A helical binder for this target has to satisfy two kinds of surface at once. The target, a DUF2750 domain-containing protein from Alteromonadaceae, offers helices lined with aliphatic and aromatic side chains, next to strands that carry more greasy residues and a cluster of histidines. Nonpolar side chains suit much of that surface, but acidic groups and a lysine are scattered around it, and a buried charge without a partner is costly. The binder is a minibinder of two helices joined by a loop, so each position must be matched to its own small patch of the target. Every structure and every verdict below was computed; none has been tested by experiment.

Target sequence: MATAIPTDVETLIENIRIEQFWWDGVQIKIPFHCVYACIPNPVADEWKLINGVKVPLIRVDKYLIPLWDPFHQNMSEMPKLAVVISHHKGNQFGLFAYPADHIDEHIMLSYDEWFETQSSFQ

Starting binder sequence: NEFEEELEEFIERFNERRDEWRDALRRFRRKLREAREGGEGISEAEIEELLRAHHRFLEFILDYSIFRNALQARRRQ

Here is the predicted structure of the unmutated complex.
């Protein structure tokens, strides 16, 4: 009977790492686990109309993914950075990107600290 | 009015998933402490349950971040 657990599980139960970046004067925070890549000076391979919004598509590895303004506005010019985010909805895996002006230092919090800061949701 | 209802519903779901993860984490830590004190070891099924709860929690944290950014954008306008 084993009393030890895998090291990655030990890390998982202790801390959350949060990546921080800025777009258009607003700070955006994403769990590090969800960040797939950060691409400097992204280039649009094509543009598509998605729900009435012109969205640039960028190539990341073998994927062509949307660079999506989180504020639902048309992008007039390409950003300095693309933060590529992975997500799962049920069993479906997907990639998209947020634009960013720059990336701040990440935050490391123990879950005990994180639960305290989130108990007074604002 | 539809936005306010969506906001309230989202906050409830967020709180629910935060509490689910917190409870799962506390339960797992208790079992781990007991195992280290000479109790039964941690089963593979217990690890899988923890990982599943964590995955669901991280999905909500991403949704929370997206929603919070939308709120900040509206306040900016």
């Amino acid at each position: 009977m084993a009393t030890a657990i895998p090291t990655d599980v030990e890390t998982l139960i202790e801390n959350i790492r949060i990546e921080q970046f800025w777009w258009d004067g607003v700070q955006i925070k994403i769990p590090f686990h969800c960040v797939y890549a950060c691409i400097p000076n992204p280039v649009a391979d094509e543009w598509k109309l998605i729900n009435g919004v012109k969205v640039p598509l960028i190539r990341v590895d073998k994927y062509l993914i949307p660079l999506w303004d989180p504020f639902h506005q048309n992008m007039s010019e390409m950003p300095k950075l693309a933060v590529v985010i992975s997500h799962h909805k049920g069993n479906q895996f997907g990639l998209f990107a947020y634009p960013a002006d720059h990336i701040d230092e990440h935050i490391m919090l123990s879950y005990d600290e994180w639960f305290e800061t989130q108990s007074s949701f604002q | 009015n539809e936005f306010e209802e969506e906001l309230e519903e989202f906050i409830e779901r967020f709180n629910e998933r935060r509490d689910e993860w917190r409870d799962a984490l506390r339960r797992f830590r208790r079992k781990l402490r007991e195992a280290r004190e000479g109790g039964e070891g941690i089963s593979e099924a217990e690890i899988e349950e923890l990982l599943r709860a964590h995955h669901r929690f991280l999905e909500f944290i991403l949704d929370y971040s997206i929603f919070r950014n939308a709120l900040q954008a509206r306040r900016r306008q």

In the starting design, the current lead at the outset, helix 1 lay against the target's L12, I13, Y111, W114 and F115, while helix 2 ran past H33, the strand residues and W114.

The first variant carried F14S and R29W, both in helix 1. F14 had packed against the target's W114. R29 had formed a hydrogen bond to the backbone of I13 and a salt bridge with D112. The variant was predicted to bind worse, and the starting design remained the current lead. The model did not settle on a reliable position for either new side chain. A likely reason is that serine is too small and polar to replace a phenylalanine beside W114, while tryptophan cannot pair with an acid as arginine does.

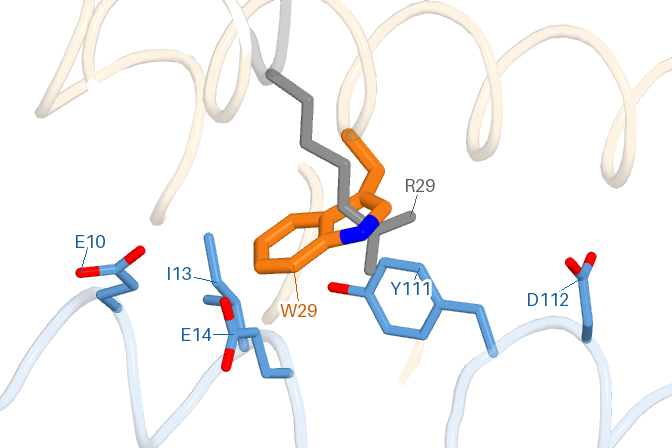
Close-up of R29W, with the old side chain gray, the new one orange and the target's E10, I13, E14, Y111 and D112 blue. These views use one predicted model apiece and draw its polar contacts as dashes; the text goes by what most predictions agree on, which may be fewer bonds.

The next variant combined I42F, in the loop, with L62I, in helix 2. I42 had packed on the target's I5 and paired backbone to backbone with A2; L62 had sat against C34, I85 and H87. This was a poorer predicted binder than the current lead, so neither edit was kept. The new contacts could not be placed with confidence. Both edits kept the side chains nonpolar, so shape and size are likelier culprits than polarity, though the pair cannot be separated.

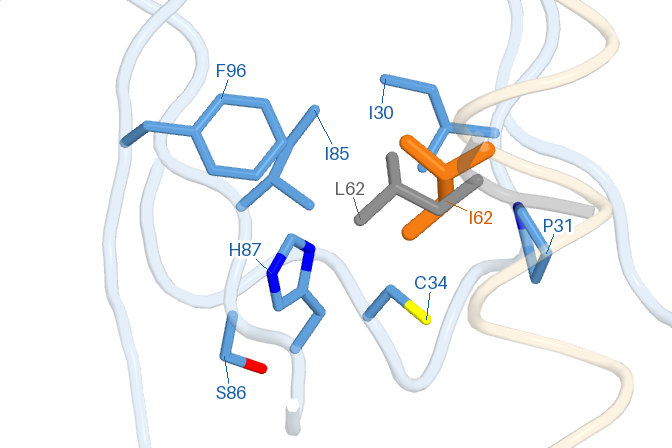
Close-up of L62I beside the target's I30, P31, C34, I85, S86, H87 and F96.

Three edits came together next: R29Y in helix 1, with F57M and I61V in helix 2. R29 still held I13's backbone and D112, F57 packed on the target's W114, and I61 touched P31 and W114. Predicted binding was reduced, and the current lead stood. No dependable arrangement emerged for the new residues. Tyrosine lacks arginine's positive charge, which may have mattered near D112, but the two helix 2 edits could equally have contributed.

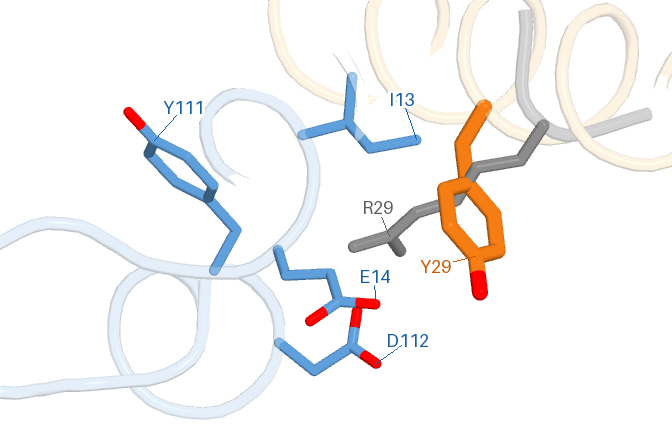
Close-up of R29Y, laid onto the earlier design's pose, near the target's I13, E14, Y111 and D112.

R36Y and L58A followed. R36, near the end of helix 1, had made a salt bridge with the target's E10, and L58, in helix 2, had packed on H33. Against the current lead, this variant was predicted to bind worse and was set aside. Its interface was not resolved well enough to list new contacts. The edits removed a charge that had faced an acid and most of a nonpolar side chain, and either loss could explain the result.

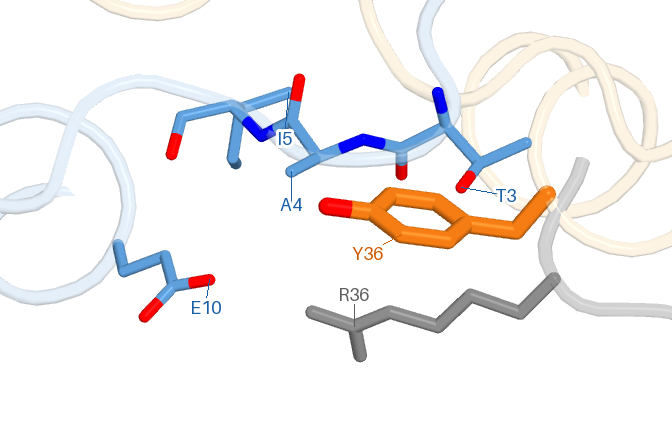
Close-up of R36Y, laid onto the earlier design's pose, near the target's T3, A4, I5 and E10.

The next variant paired R18M in helix 1 with L50F in helix 2. R18 had lain across the target's W114 and F115, and L50 had packed on I13. The pair made a poorer predicted binder, and the current lead was unchanged. Where the new side chains would sit remained uncertain, so the contacts do not explain the drop or show which edit caused it.

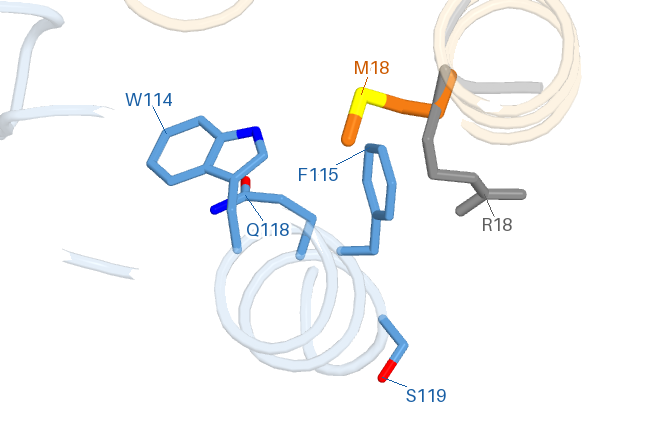
Close-up of R18M beside the target's W114, F115, Q118 and S119.

Helix 2 then took two edits, L58F and D63A. L58 had packed on the target's H33, and D63 had formed a salt bridge with K89. Predicted binding was worse than the current lead's, and both edits were dropped. The model gave no trustworthy placement for F58 or A63. Alanine cannot pair with a lysine, which probably cost something; phenylalanine's bulk may also have been hard to fit.

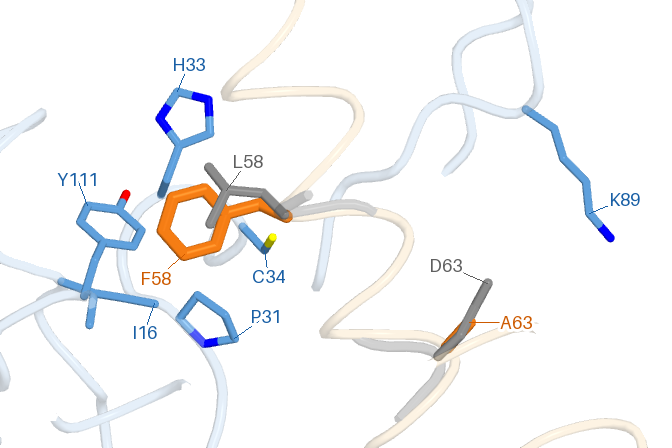
Close-up of L58F and D63A near the target's I16, P31, H33, C34, K89 and Y111.

L62V and D63I changed neighboring residues in the same helix. L62 had covered the target's C34, I85 and H87, while D63 had been paired with K89. The variant was predicted to bind worse, leaving the current lead in place. Again the new contacts were too uncertain to describe. Valine is smaller than leucine, and isoleucine has no charge to offer K89, so both edits plausibly gave something up.

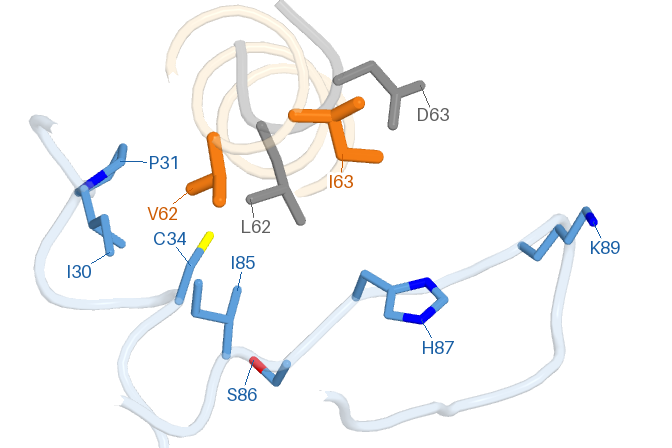
Close-up of L62V and D63I near the target's I30, P31, C34, I85, S86, H87 and K89.

R29G and L32A both fell in helix 1. R29 had reached I13's backbone and D112, and L32 had packed on the target's I5. This variant too was a poorer predicted binder than the current lead, and it was not carried forward. No firm contacts could be assigned to it. Glycine has no side chain with which to replace arginine's interactions, and alanine offers I5 far less nonpolar surface than leucine.

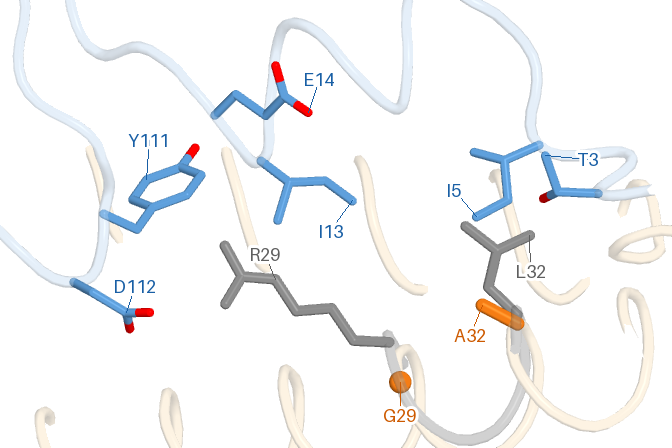
Close-up of R29G and L32A near the target's T3, I5, I13, E14, Y111 and D112.

The next variant joined R22Y in helix 1 to L58M in helix 2. R22 had packed on the target's F115, and L58 on H33. Predicted binding was far better, and the variant became the current lead. Y22 packed on Y111 and F115 and formed hydrogen bonds to D112, including one to its backbone; M58 kept H33 and added I16. R29 now formed its salt bridge with E14 instead of D112. Tyrosine likely suited a spot that mixes aromatic rings with a polar group, but the two edits were never tested apart.

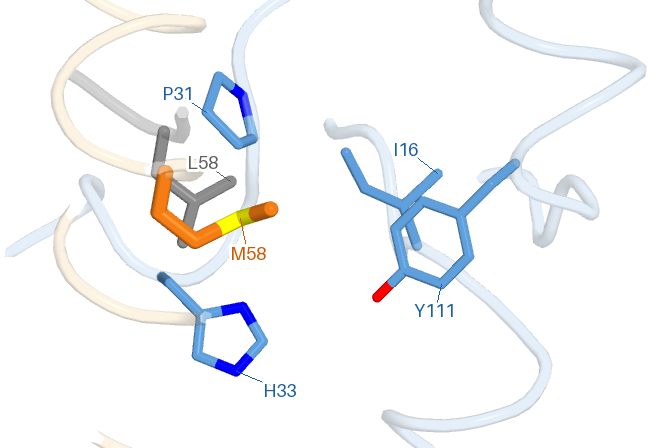
Close-up of L58M beside the target's I16, P31, H33 and Y111.

E59Y and N69V came next, both in helix 2. In the current lead, E59 packed on the target's H88 and made a hydrogen bond to its backbone, and N69 made a hydrogen bond to Y98. The variant was predicted to bind better and took over as the current lead. Y59 spread over H33, C34, S86, H87 and H88, with a hydrogen bond to S86, while V69 packed on I28 and P70. The larger aromatic surface at 59 and the nonpolar side chain at 69 probably both suited their surroundings, though their shares are unknown.

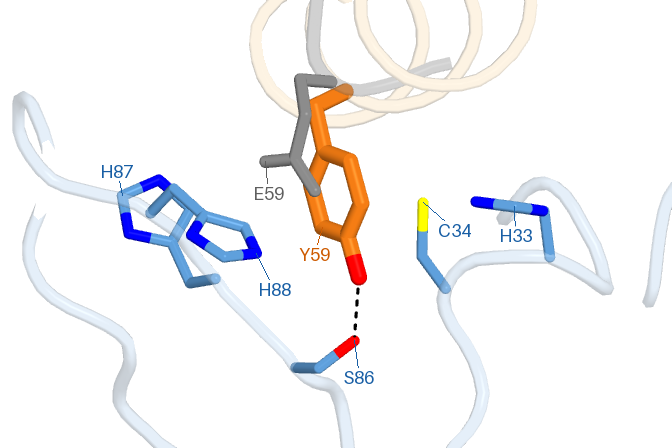
Close-up of E59Y near the target's H33, C34, S86, H87 and H88.

Two neighboring edits in helix 1 followed, F28W and R29H. F28 packed on the target's I5, V9 and I13, and R29 held I13's backbone and E14. Predicted binding was far worse, so the current lead was retained. W28 now touched Y111 instead of its former nonpolar partners, H29 had no steady contact with the target, and Y22 lost its packing on Y111. Histidine is a less dependable positive charge than arginine, which may be part of the reason.

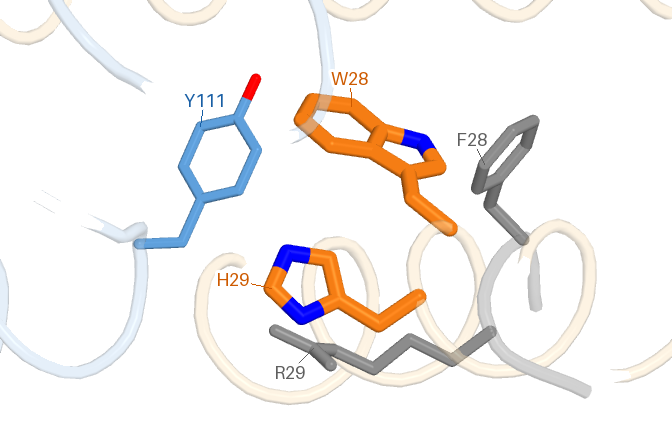
Close-up of F28W and R29H, with the old binder laid onto the new pose, near the target's Y111.

R18Q and H54Y were tried next, in helix 1 and helix 2. R18 packed on the target's F115, and H54 on L12 and H33. Predicted binding was about the same, and the current lead was kept. Q18 still packed on F115 and added a hydrogen bond to W114; Y54 touched the same residues as H54. Elsewhere, F14 moved from W114 and F115 to F121. The similar contacts at both edited positions fit a near-tie.

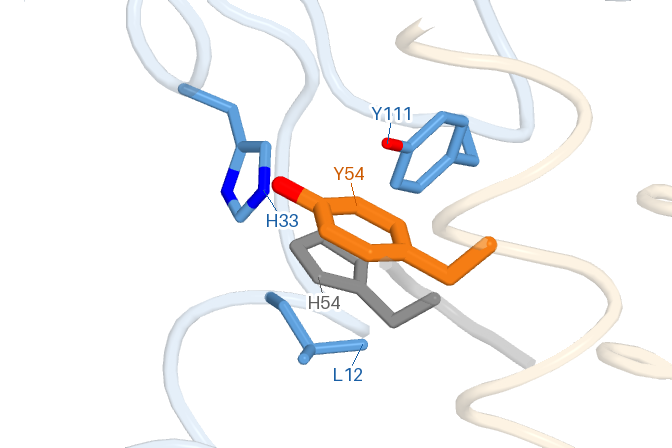
Close-up of H54Y beside the target's L12, H33 and Y111.

The following variant had W21K in helix 1 with I66L and F67V in helix 2. W21 packed on the target's Y111, I66 on F96, and F67 on F121. It was predicted to bind far worse than the current lead and was discarded. K21 and V67 had no steady contacts with the target, while L66 kept F96 and gained Y98. Losing the aromatic side chain at 21 in favor of a charged one is a plausible cause, but F67V may have added to the loss.

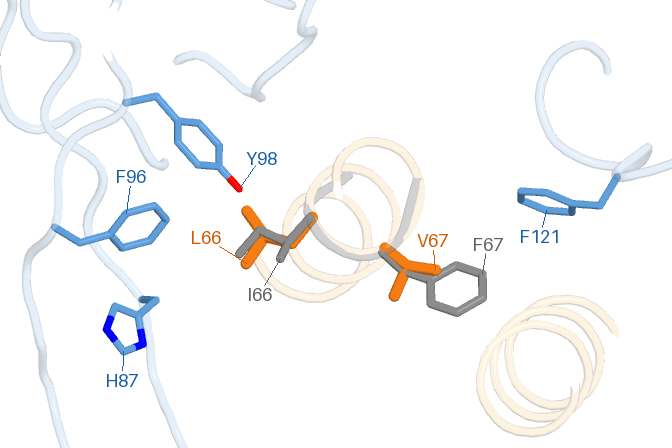
Close-up of I66L and F67V near the target's H87, F96, Y98 and F121.

L7V and Y64A came next. L7, in helix 1, packed on the target's F121; Y64, in helix 2, packed on W114, Q118 and F121 and made a hydrogen bond to Q118. Predicted binding was essentially unchanged, and the current lead stayed. V7 had no steady contact, and A64 only grazed F121. Both residues had evidently contributed little to the prediction, or small gains elsewhere, such as L62 reaching P31, made up for them.

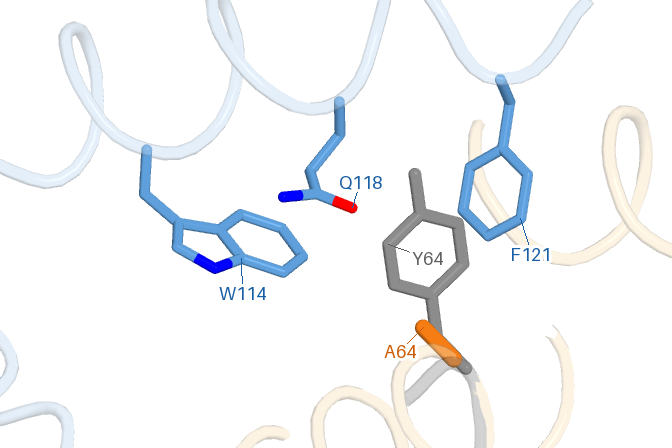
Close-up of Y64A beside the target's W114, Q118 and F121.

W21I, R36H and I66L formed the next variant. In the current lead, W21 packed on the target's Y111, R36 only brushed T3, and I66 packed on F96. The result was a poorer predicted binder, and the current lead held. I21 made only slight contact with F115, although H36 gained a hydrogen bond to E10 and L66 touched both F96 and Y98. Isoleucine is smaller than tryptophan and not aromatic, which may account for the loss at 21.

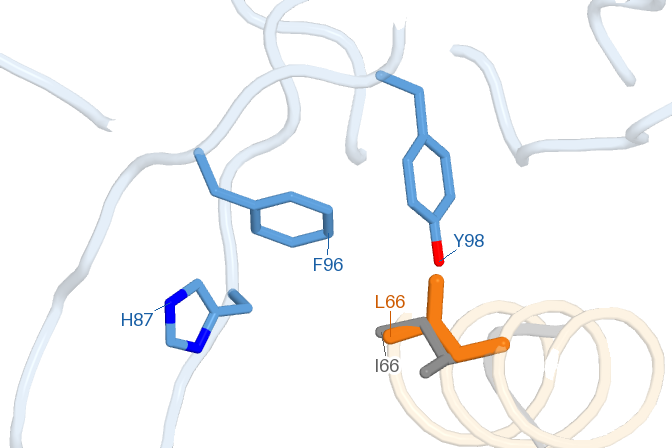
Close-up of I66L beside the target's H87, F96 and Y98.

Another variant combined F14L in helix 1 with H55S and S65L in helix 2. F14 packed on the target's W114, F115 and Q118; H55 made a hydrogen bond to H33; S65 made one to the backbone of K29. This variant was predicted to bind better and replaced the current lead. L14 kept W114 and F115, S55 kept a hydrogen bond to H33, and L65 exchanged its polar contact for packing on P31 and W114. That added nonpolar contact is a reasonable explanation, though the three edits were not separated.

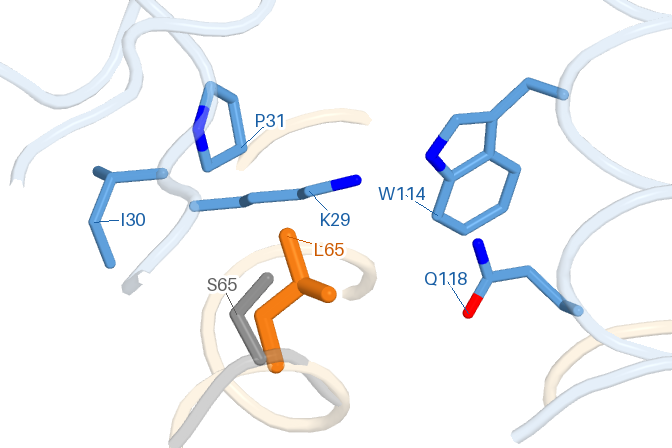
Close-up of S65L near the target's K29, I30, P31, W114 and Q118.

This was the best design overall, and by prediction a far better binder than the starting one. It carries F14L, R22Y, H55S, L58M, E59Y, S65L and N69V.

Final binder sequence: NEFEEELEEFIERLNERRDEWYDALRRFRRKLREAREGGEGISEAEIEELLRAHSRFMYFILDYLIFRVALQARRRQ

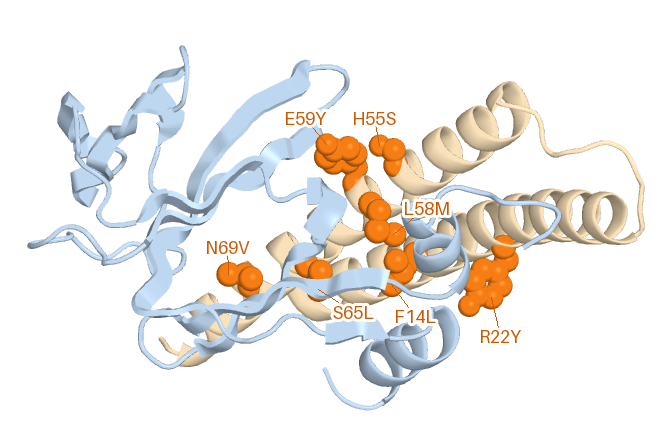
The whole final complex, with the target pale blue, the binder pale orange and the side chains that differ from the start as orange spheres.

Taken together, the predictions favor a binder whose helix 1 presents nonpolar and aromatic side chains to the target's helices. Position 14 wants a nonpolar residue against W114 and F115: leucine served in the final design, while serine appeared in a poorer variant. Position 21 seems to want tryptophan, since lysine and isoleucine both came with losses, and tyrosine at 22 suits Y111 and D112. F28 and L32 cover I5 and its neighbors and are best left alone. R29 deserves the most caution: tryptophan, tyrosine, glycine and histidine all accompanied worse predictions, consistent with a need for a positive charge near E14 and D112, although other edits were always present.

On helix 2, position 58 favors methionine over alanine or phenylalanine beside H33 and I16. Leucine at 62 is preferable to isoleucine or valine, and D63 is worth keeping near K89. Tyrosine at 59 suits the histidine-rich strand, leucine at 65 suits P31 and W114, and valine at 69 suits I28 and P70. Positions 7, 18, 54 and 64 look more tolerant, although methionine at 18 came with a loss. What to avoid, then, is removing the charges at 29 and 63, shrinking the nonpolar side chains that cover the target, or assuming that a bulkier one will fit. Because the edits were tested in groups, these remain preferences rather than proven rules for single residues.